User: The target is the YchJ-like middle NTF2-like domain-containing protein from Chloroflexota.

Target sequence: MKLCPCHSGEPYQTCCQPYHNGQPPPTPEALMRSRYAAYALGKVGYVLKTEHPDSPRLKTDVAAFRKDLKWFCEHTEFVGLHILKQATTSLEQATVTFHAVLIQDGRDASFTERSLFEKVNGRWLYVKPVTGRAWGA

Starting minibinder: QPPFYFFFFIYLFFFIELRRTLKKLGFSDEEQERIISEARSKFFDVREKHEGESEETVISFFFAVIRRLVRKYARKR

A model of the two together, with the target as the first chain:
């Protein structure tokens, strides 16, 4: 029995696998963990499917986003994940602050993000970092 | 304090925008991949060199590095 790549300490089969198989994550944290595990397993389609349609990454160029997601998954080791804070701002909007421990091509790629999540048609989706800044305009 | 906010979002979004710019400028697919590969390396160089600085400052340096990189390859054409 293999531990979940989201670093919850639970087996994959009882943690993120149901979500990767189509069950909606019940909380923003569950969605965030399922996306982290999807990155670790190279499930690019799951990452794209759970991105909010208003995300700048999707609106800019989805083909480029998919290409860079694939590269990212293939060149990154997903070493750890730590939930630091959660806040619900409404019934359908929340933030999760986390620290991801990553190694990319032998270099430290770890980061902390405060992520915005919105519930759309009964499903939690990843939107953007809370204090996001548009690049490349 | 957390070391870097926006890294993940900026990292992926930035390369999406860079690819669009390189395509508009007429770089070949091969040239685009070479430029993207160098940009990935320089992103970590900037991040390591400026550890402890604000994310806004690090992002500004990264934009400057990328602008120089694009100009370098444009001059070689």
């Amino acid at each position: 029995m293999k531990l979940c790549p989201c670093h919850s300490g639970e087996p994959y089969q009882t943690c993120c696998q149901p979500y990767h198989n189509g069950q909606p994550p019940p909380t923003p944290e569950a969605l965030m963990r399922s996306r982290y595990a999807a990155y670790a397993l190279g499930k690019v389609g799951y990452v794209l499917k759970t991105e909010h349609p208003d995300s700048p990454r999707l609106k800019t160029d989805v083909a480029a986003f998919r290409k860079d997601l694939k590269w990212f998954c293939e060149h990154t080791e997903f070493v750890g994940l730590h939930i630091l804070k959660q806040a619900t701002t409404s019934l359908e909007q929340a933030t999760v602050t986390f620290h991801a421990v990553l190694i990319q091509d032998g270099r430290d790629a770890s980061f902390t993000e405060r992520s915005l999540f919105e519930k759309v048609n009964g499903r939690w989706l990843y939107v953007k970092p809370v204090t996001g800044r548009a690049w490349g305009a | 304090q957390p070391p870097f906010y926006f890294f993940f979002f900026i990292y992926l979004f930035f390369f999406i925008e860079l690819r669009r710019t390189l395509k508009k400028l007429g770089f070949s697919d091969e040239e685009q991949e070479r430029i993207i590969s160098e940009a990935r390396s320089k992103f970590f160089d900037v991040r390591e060199k400026h550890e402890g600085e604000s994310e806004e400052t690090v992002i500004s340096f990264f934009f400057a590095v990328i602008r120089r990189l694009v100009r370098k390859y444009a001059r070689k054409r």

Advisor: All structures and outcomes here are computed predictions, so real binding may differ.

User: What do the binder replacements F44W and F63L do together?

Advisor: Phe44, in helix 2, rests against the target's Gln104, Arg107 and Ala109, while Phe63, in helix 3, has no lasting target contact. Predicted binding is essentially unchanged, so the starting design stays. Trp44 keeps the same partners and adds a hydrogen bond to Gln104, with no evident benefit.

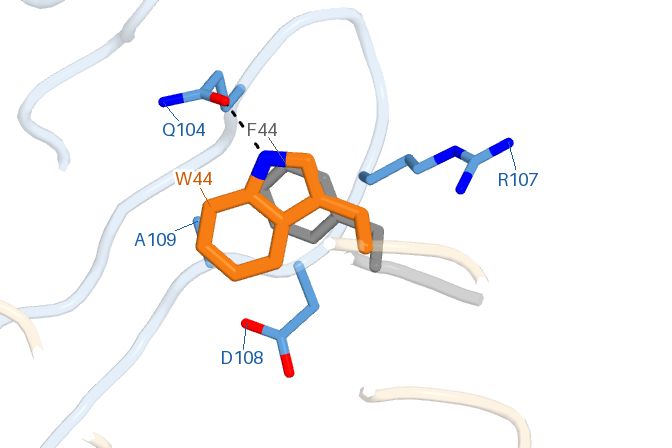
F44W is shown with the old side chain in gray, the new in orange, and target Gln104, Arg107, Asp108 and Ala109 in blue. These views use one predicted model apiece and draw its polar contacts as dashes; the discussion ignores those that don't recur across predictions.

User: What about Y5N with I66L?

Advisor: Tyr5, in the opening loop, lies on target Thr112, and Ile66, in helix 3, makes no regular contact. The pair is expected to enhance affinity and is carried forward. Asn5 only grazes target Phe111, Thr112 and Glu113, and Leu66 stays off the interface, so the contacts don't explain the gain.

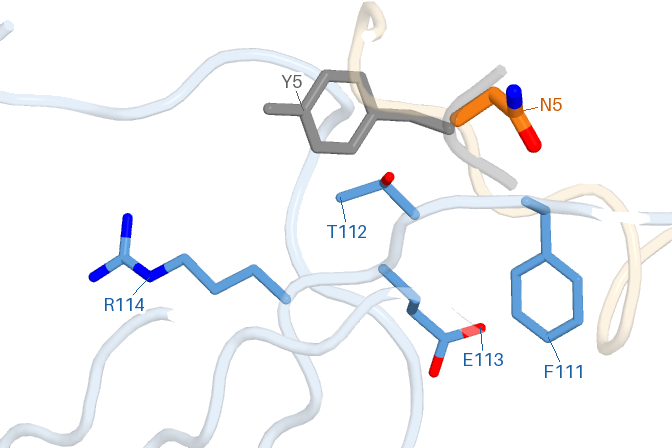
Y5N appears beside target Phe111, Thr112, Glu113 and Arg114.

User: How does a mutant with F4M, F9I and R40M fare?

Advisor: Loop residue Phe4 brushes target Thr112, and Phe9, in helix 1, sits against target Pro56, Arg57, Tyr126, Lys128 and Pro129. Arg40, in helix 2, forms a salt bridge with target Asp68 and leans on Trp71. Computed binding goes down sharply, and the mutant cannot be placed reliably. Losing the ring at 9 or the charge at 40 could be responsible.

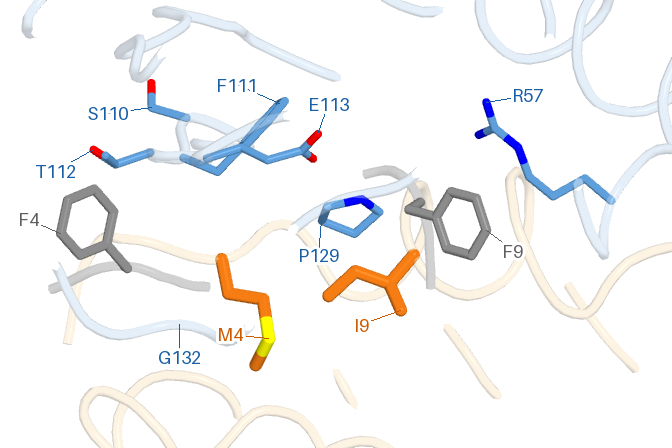
F9I and F4M are overlaid on the earlier pose, near target Arg57, Thr112 and Pro129.

User: And F44M alone?

Advisor: Phe44 still touches target Gln104, Arg107 and Ala109. Predicted binding is improved, making this the best design so far. Met44 keeps only Arg107 and Ala109, so a flexible side chain may fit this patch better than a rigid ring.

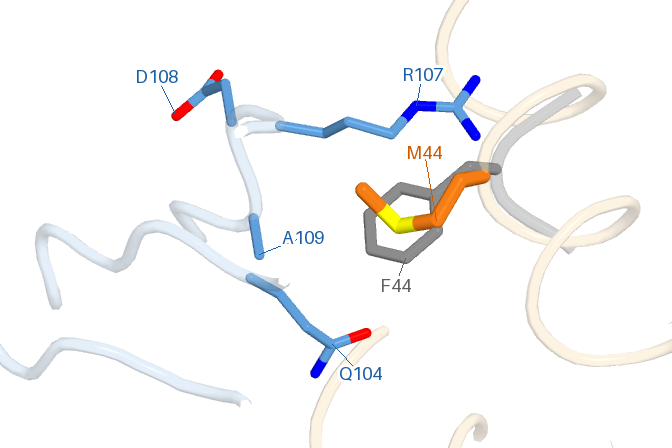
F44M is shown with target Gln104, Arg107, Asp108 and Ala109.

User: What happens with P2K?

Advisor: Pro2, in the opening loop, has no persistent target contact at this stage. Expected affinity stays about level, and proline is retained. Lys2 finds no partner either, although binder Phe9 loses touch with target Tyr126.

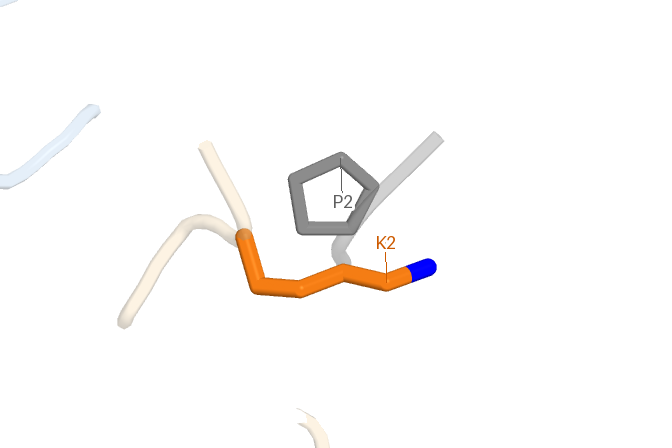
P2K is shown with no target residue close enough to draw.

User: What does F15L do?

Advisor: Phe15, in helix 1, just reaches target Asp68. Computed binding hardly moves, so the replacement is not adopted. Leu15 settles against Asp68 and binder Arg47 gains a salt bridge to target Asp108, apparently to little effect.

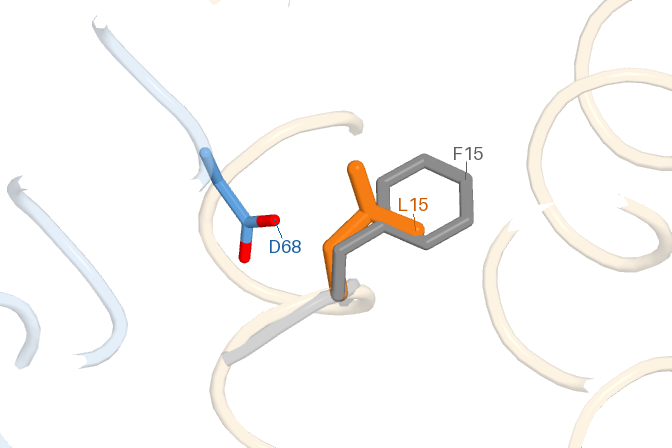
F15L appears next to target Asp68.

User: How about F8M with F13S?

Advisor: Both are in helix 1, where Phe8 meets target Tyr39, Phe72 and Phe111, and Phe13 covers target Pro56 and Arg57. Predicted binding is about the same, and neither is kept. Met8 holds the same partners, while Ser13 only skims Arg57 and some neighboring packing is lost. Neither ring seems essential.

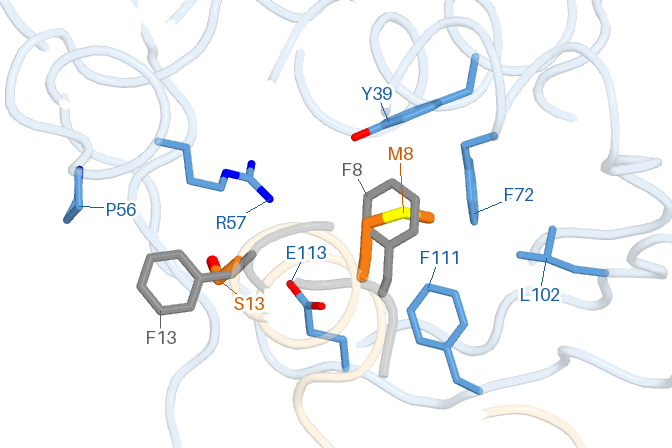
F8M and F13S are shown among target Tyr39, Pro56, Arg57, Phe72 and Phe111.

User: What comes of L12V, F15W and D45R?

Advisor: Leu12, in helix 1, nestles against target Arg57, Phe65 and Asp68, and Phe15 grazes Asp68. Asp45, in helix 2, pairs with target Arg107. This mutant is expected to be a much weaker binder, with no dependable bound arrangement. Valine may leave a gap, tryptophan may crowd, and Arg45 may repel Arg107, but these effects cannot be separated.

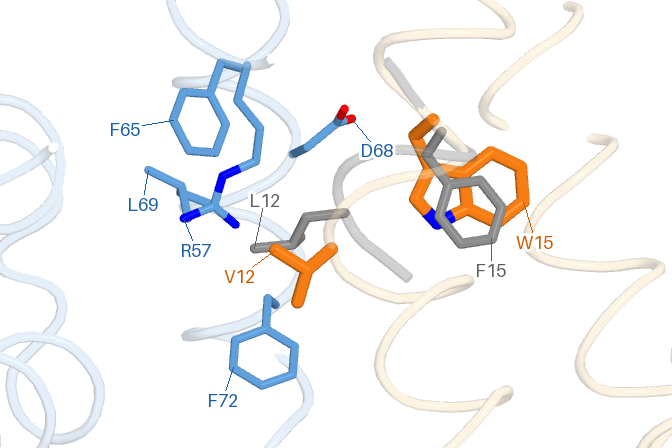
L12V and F15W appear with target Arg57, Phe65, Asp68 and Phe72.

User: And E33L?

Advisor: Glu33, in helix 2, forms a salt bridge with target Lys67. The replacement is expected to reduce affinity greatly, leaving the binder's position uncertain. Leucine cannot pair with lysine, and Glu33 may also be needed to offset repulsion between Lys67 and binder Arg19.

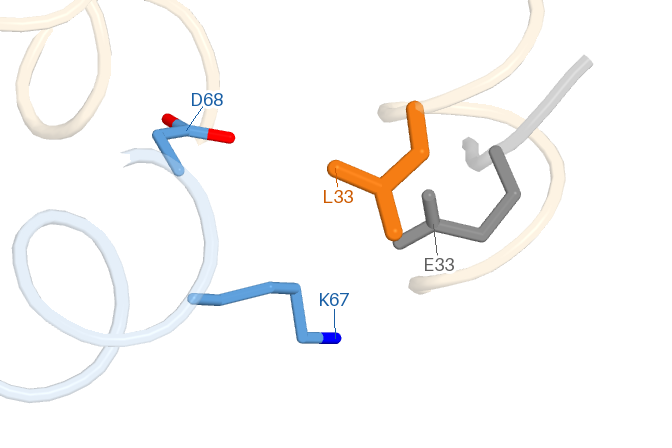
E33L is overlaid on the earlier pose, beside target Lys67 and Asp68.

User: What about I16L with R19F?

Advisor: In helix 1, Ile16 contacts target Arg57, Thr60, Ala64 and Phe65. Arg19 lies along target Ala64 and Lys67 and makes a salt bridge to Asp68. Predicted binding is severely reduced, and no trustworthy complex emerges. Losing that bridge is a plausible cause, though neither replacement is isolated.

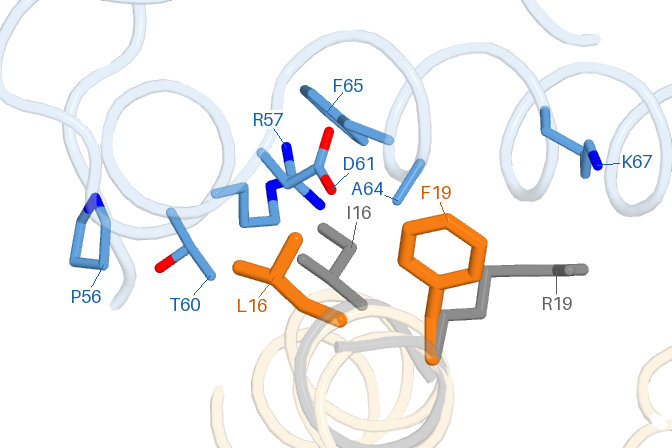
I16L and R19F are overlaid on the earlier pose, near target Arg57, Thr60, Ala64, Phe65 and Lys67.

User: How does F8P fare?

Advisor: Phe8 sits among the target's aromatic Tyr39, Phe72 and Phe111. Computed binding holds roughly steady, so Phe8 stays. Pro8 retains Phe72 and Phe111, and binder Arg47 gains a salt bridge to target Asp108. Proline is probably tolerated because a helix's first turn does not need its backbone to donate a hydrogen bond.

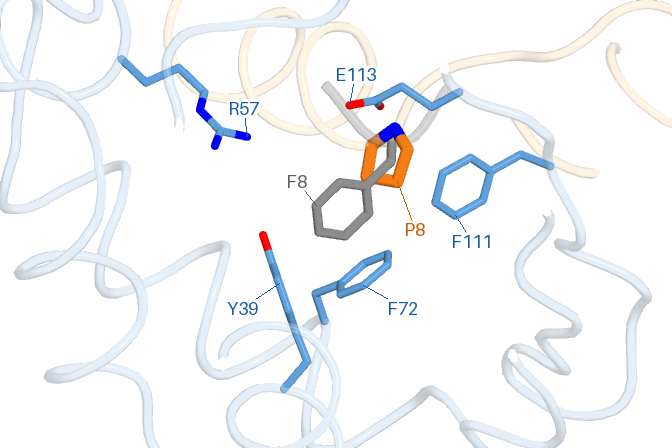
F8P is shown with target Tyr39, Phe72 and Phe111.

User: What do F9Y, E17L and R47K do?

Advisor: Phe9 touches target Pro56, Arg57, Tyr126, Lys128 and Pro129, and Glu17, also in helix 1, hydrogen-bonds to target Thr60. Arg47, in helix 2, rests on target Ala109 and bonds to the backbone of Asp108 and Ser110. The mutant is expected to be a stronger binder and becomes the best design so far.

Tyr9 keeps Arg57, Tyr126 and Pro129, Leu17 has no steady partner, and Lys47 keeps Ala109 and Ser110. Binder Phe15, Ser41 and Glu55 gain contacts with target Asp68, Arg107 and Thr131, respectively, while binder Arg40 loses its salt bridge and Ile16 leaves target Ala64. The gain may reflect a broader resettling, and no single replacement can be credited.

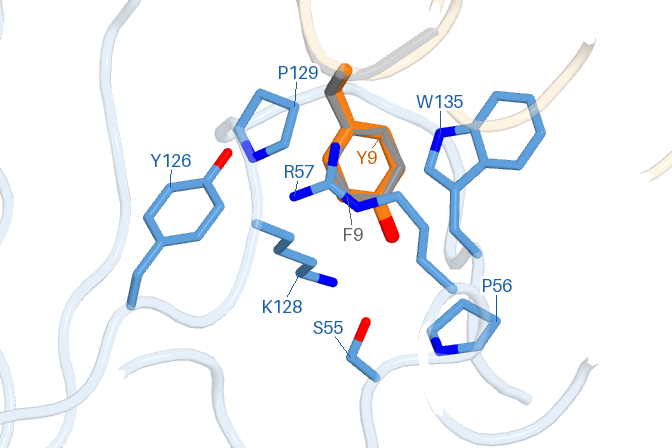
F9Y appears among target Pro56, Arg57, Tyr126, Lys128 and Pro129.

User: What does F15L do in this background?

Advisor: Phe15 now presses against target Asp68. Computed binding goes up, and the replacement is kept. Leu15 holds that contact, while binder Arg40 regains its bridge to Asp68 and Ile16 returns to target Ala64. The smaller side chain may make room for these contacts, which were already present when F15L made no difference earlier.

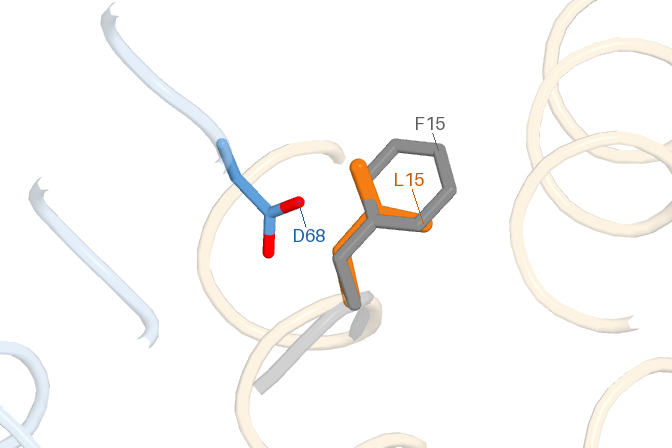
F15L is shown beside target Asp68.

User: How about Y9W, R40L and E48A?

Advisor: Tyr9 lies against target Arg57, Tyr126, Lys128 and Pro129, and Arg40 engages target Asp68 and Trp71. Glu48, in helix 2, pairs with target Arg107. The combination is expected to reduce affinity drastically and gives no reliable placement. Removing salt bridges may be the cause, though tryptophan could also be too bulky.

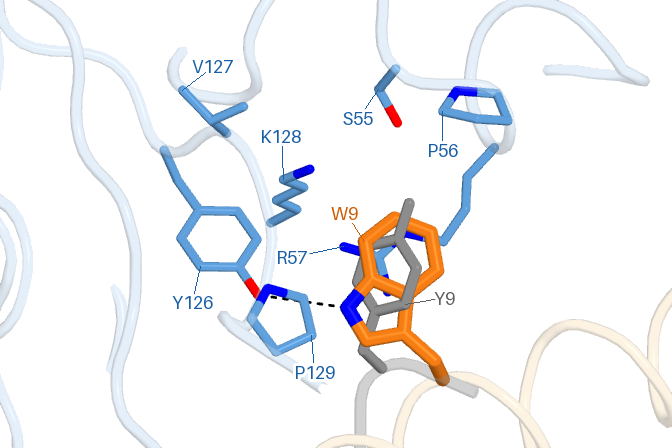
Y9W appears with target Arg57, Tyr126, Lys128 and Pro129.

User: And I16W with M44Y?

Advisor: Ile16 fits against target Arg57, Thr60, Ala64 and Phe65, and Met44 against target Arg107 and Ala109. Predicted binding is greatly reduced, with the bound geometry unresolved. Since position 44 has accommodated other large rings, crowding by Trp16 is the likelier explanation.

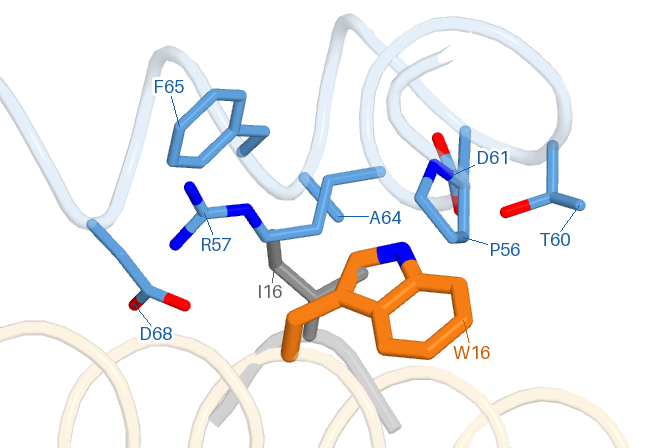
I16W is shown near target Arg57, Thr60, Ala64 and Phe65.

User: What happens with F8A and I16L?

Advisor: Phe8 touches target Tyr39, Phe72 and Phe111, and Ile16 touches target Arg57, Thr60, Ala64 and Phe65. Predicted binding is improved, and both are carried forward. Ala8 keeps only Phe111, and Leu16 keeps all but Thr60. Binder Phe6, Phe7 and Leu12 gain target Glu113, Phe111 and Phe72, respectively, while binder Arg19 and Arg20 shed some packing.

Helix 1 may seat itself better, through either replacement or both. The result also points to R19F as the problem in the earlier I16L mutant, although the backgrounds differ.

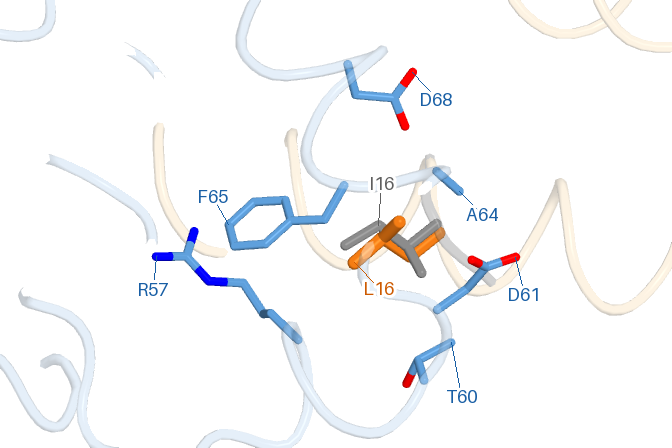
I16L appears beside target Arg57, Thr60, Ala64 and Phe65.

User: What about D45G with E56F?

Advisor: Asp45 makes a salt bridge with target Arg107, while Glu56, in helix 3, has no regular contact. Expected affinity is little changed, so neither is adopted. Gly45 scarcely reaches Arg107, and Phe56 finds no partner. That bridge seems dispensable, perhaps because binder Glu48 also pairs with Arg107.

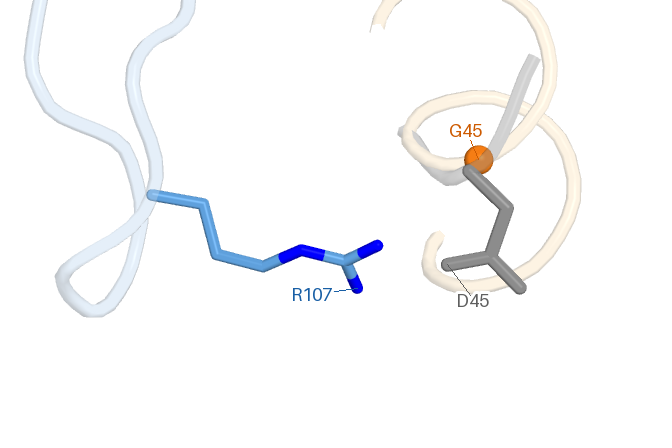
D45G is shown next to target Arg107.

User: How does R40Y fare?

Advisor: Arg40 bridges to target Asp68 and lies on Trp71. Computed binding goes down, so arginine stays. Tyr40 keeps Trp71 but loses the bridge, suggesting that the charge matters. Other contacts shift too, with binder Leu12, Leu15 and Lys47 each losing an interaction and Leu16 and Arg19 gaining some packing.

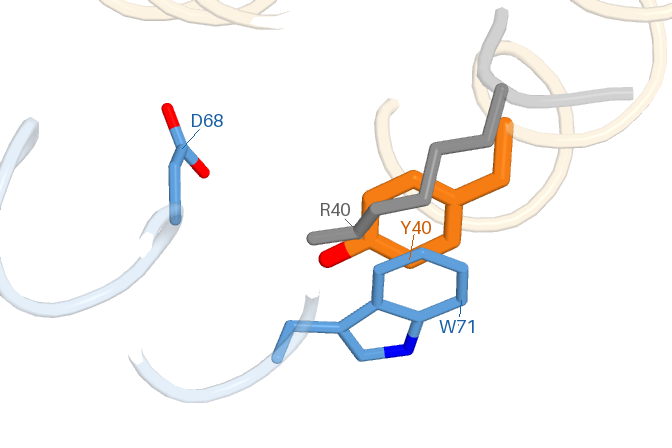
R40Y appears with target Asp68 and Trp71.

User: What do Y11F and F63S do?

Advisor: Tyr11, in helix 1, rests on target Phe72 and hydrogen-bonds to Gln104, while Phe63 brushes target Trp135. Predicted binding is effectively unchanged, and the best design so far stands. Phe11 touches target Trp71 and Phe72, binder Ala8 also reaches Phe72, and Ser63 has no lasting contact. The added packing may compensate for the missing hydrogen bond.

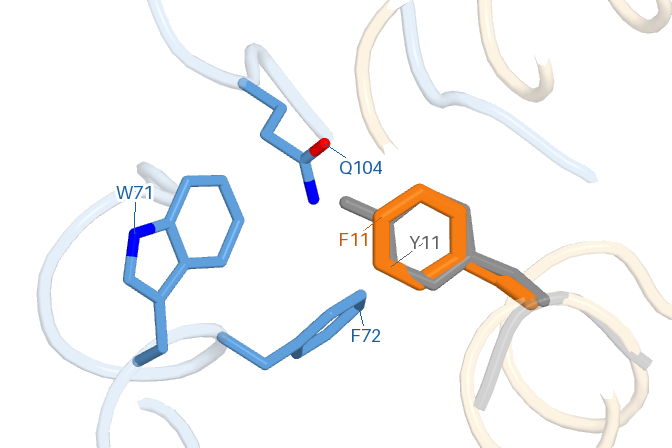
Y11F is shown among target Trp71, Phe72 and Gln104.

User: Which design is best overall?

Advisor: It carries Y5N, F8A, F9Y, F15L, I16L, E17L, M at 44 from F44M, R47K and I66L. It is expected to be a far stronger binder than the starting design, and its interface is predicted with confidence.

Final sequence: QPPFNFFAYIYLFFLLLLRRTLKKLGFSDEEQERIISEARSKFMDVKEKHEGESEETVISFFFAVLRRLVRKYARKR

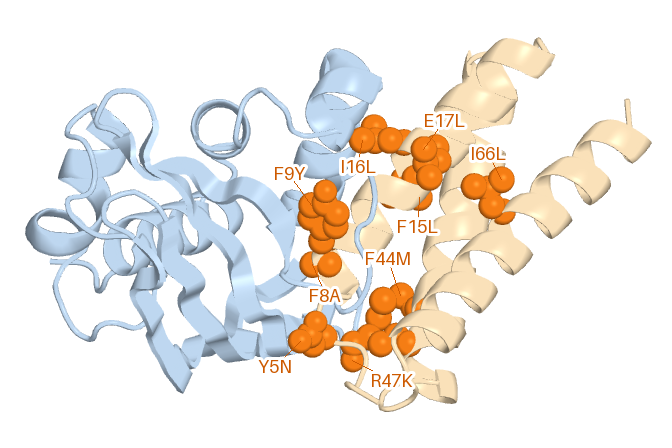
The whole final complex shows the target in pale blue and the binder in pale orange, with side chains that differ from the start as orange spheres.

User: What does this target want from a binder?

Advisor: The predictions favor medium-sized hydrophobic side chains along helix 1, with binder Leu12, Leu15 and Leu16 covering the target surface formed by Arg57, Ala64, Phe65, Asp68 and Phe72. Around them, binder Tyr9 lies on target Arg57, Tyr126 and Pro129, and tyrosine or phenylalanine at 11 meets target Phe72. Binder position 8 can be small.

They also favor complementary charges: binder Glu33 for target Lys67, and binder Arg40, probably with Arg19, for target Asp68. At the target loop from Arg107 to Ser110, flexible Met44 is preferred on the binder, accompanied by Lys47 and the acidic Glu48, while Asp45 appears optional.

The clearest things to avoid are uncharged replacements such as E33L and R40Y, each of which lowers predicted binding alone. Combined mutants also argue, less firmly, against tryptophan at binder position 15 or 16, valine at 12, isoleucine or tryptophan at 9, removing the charge at 19 or 48, and a positive charge at 45 facing target Arg107.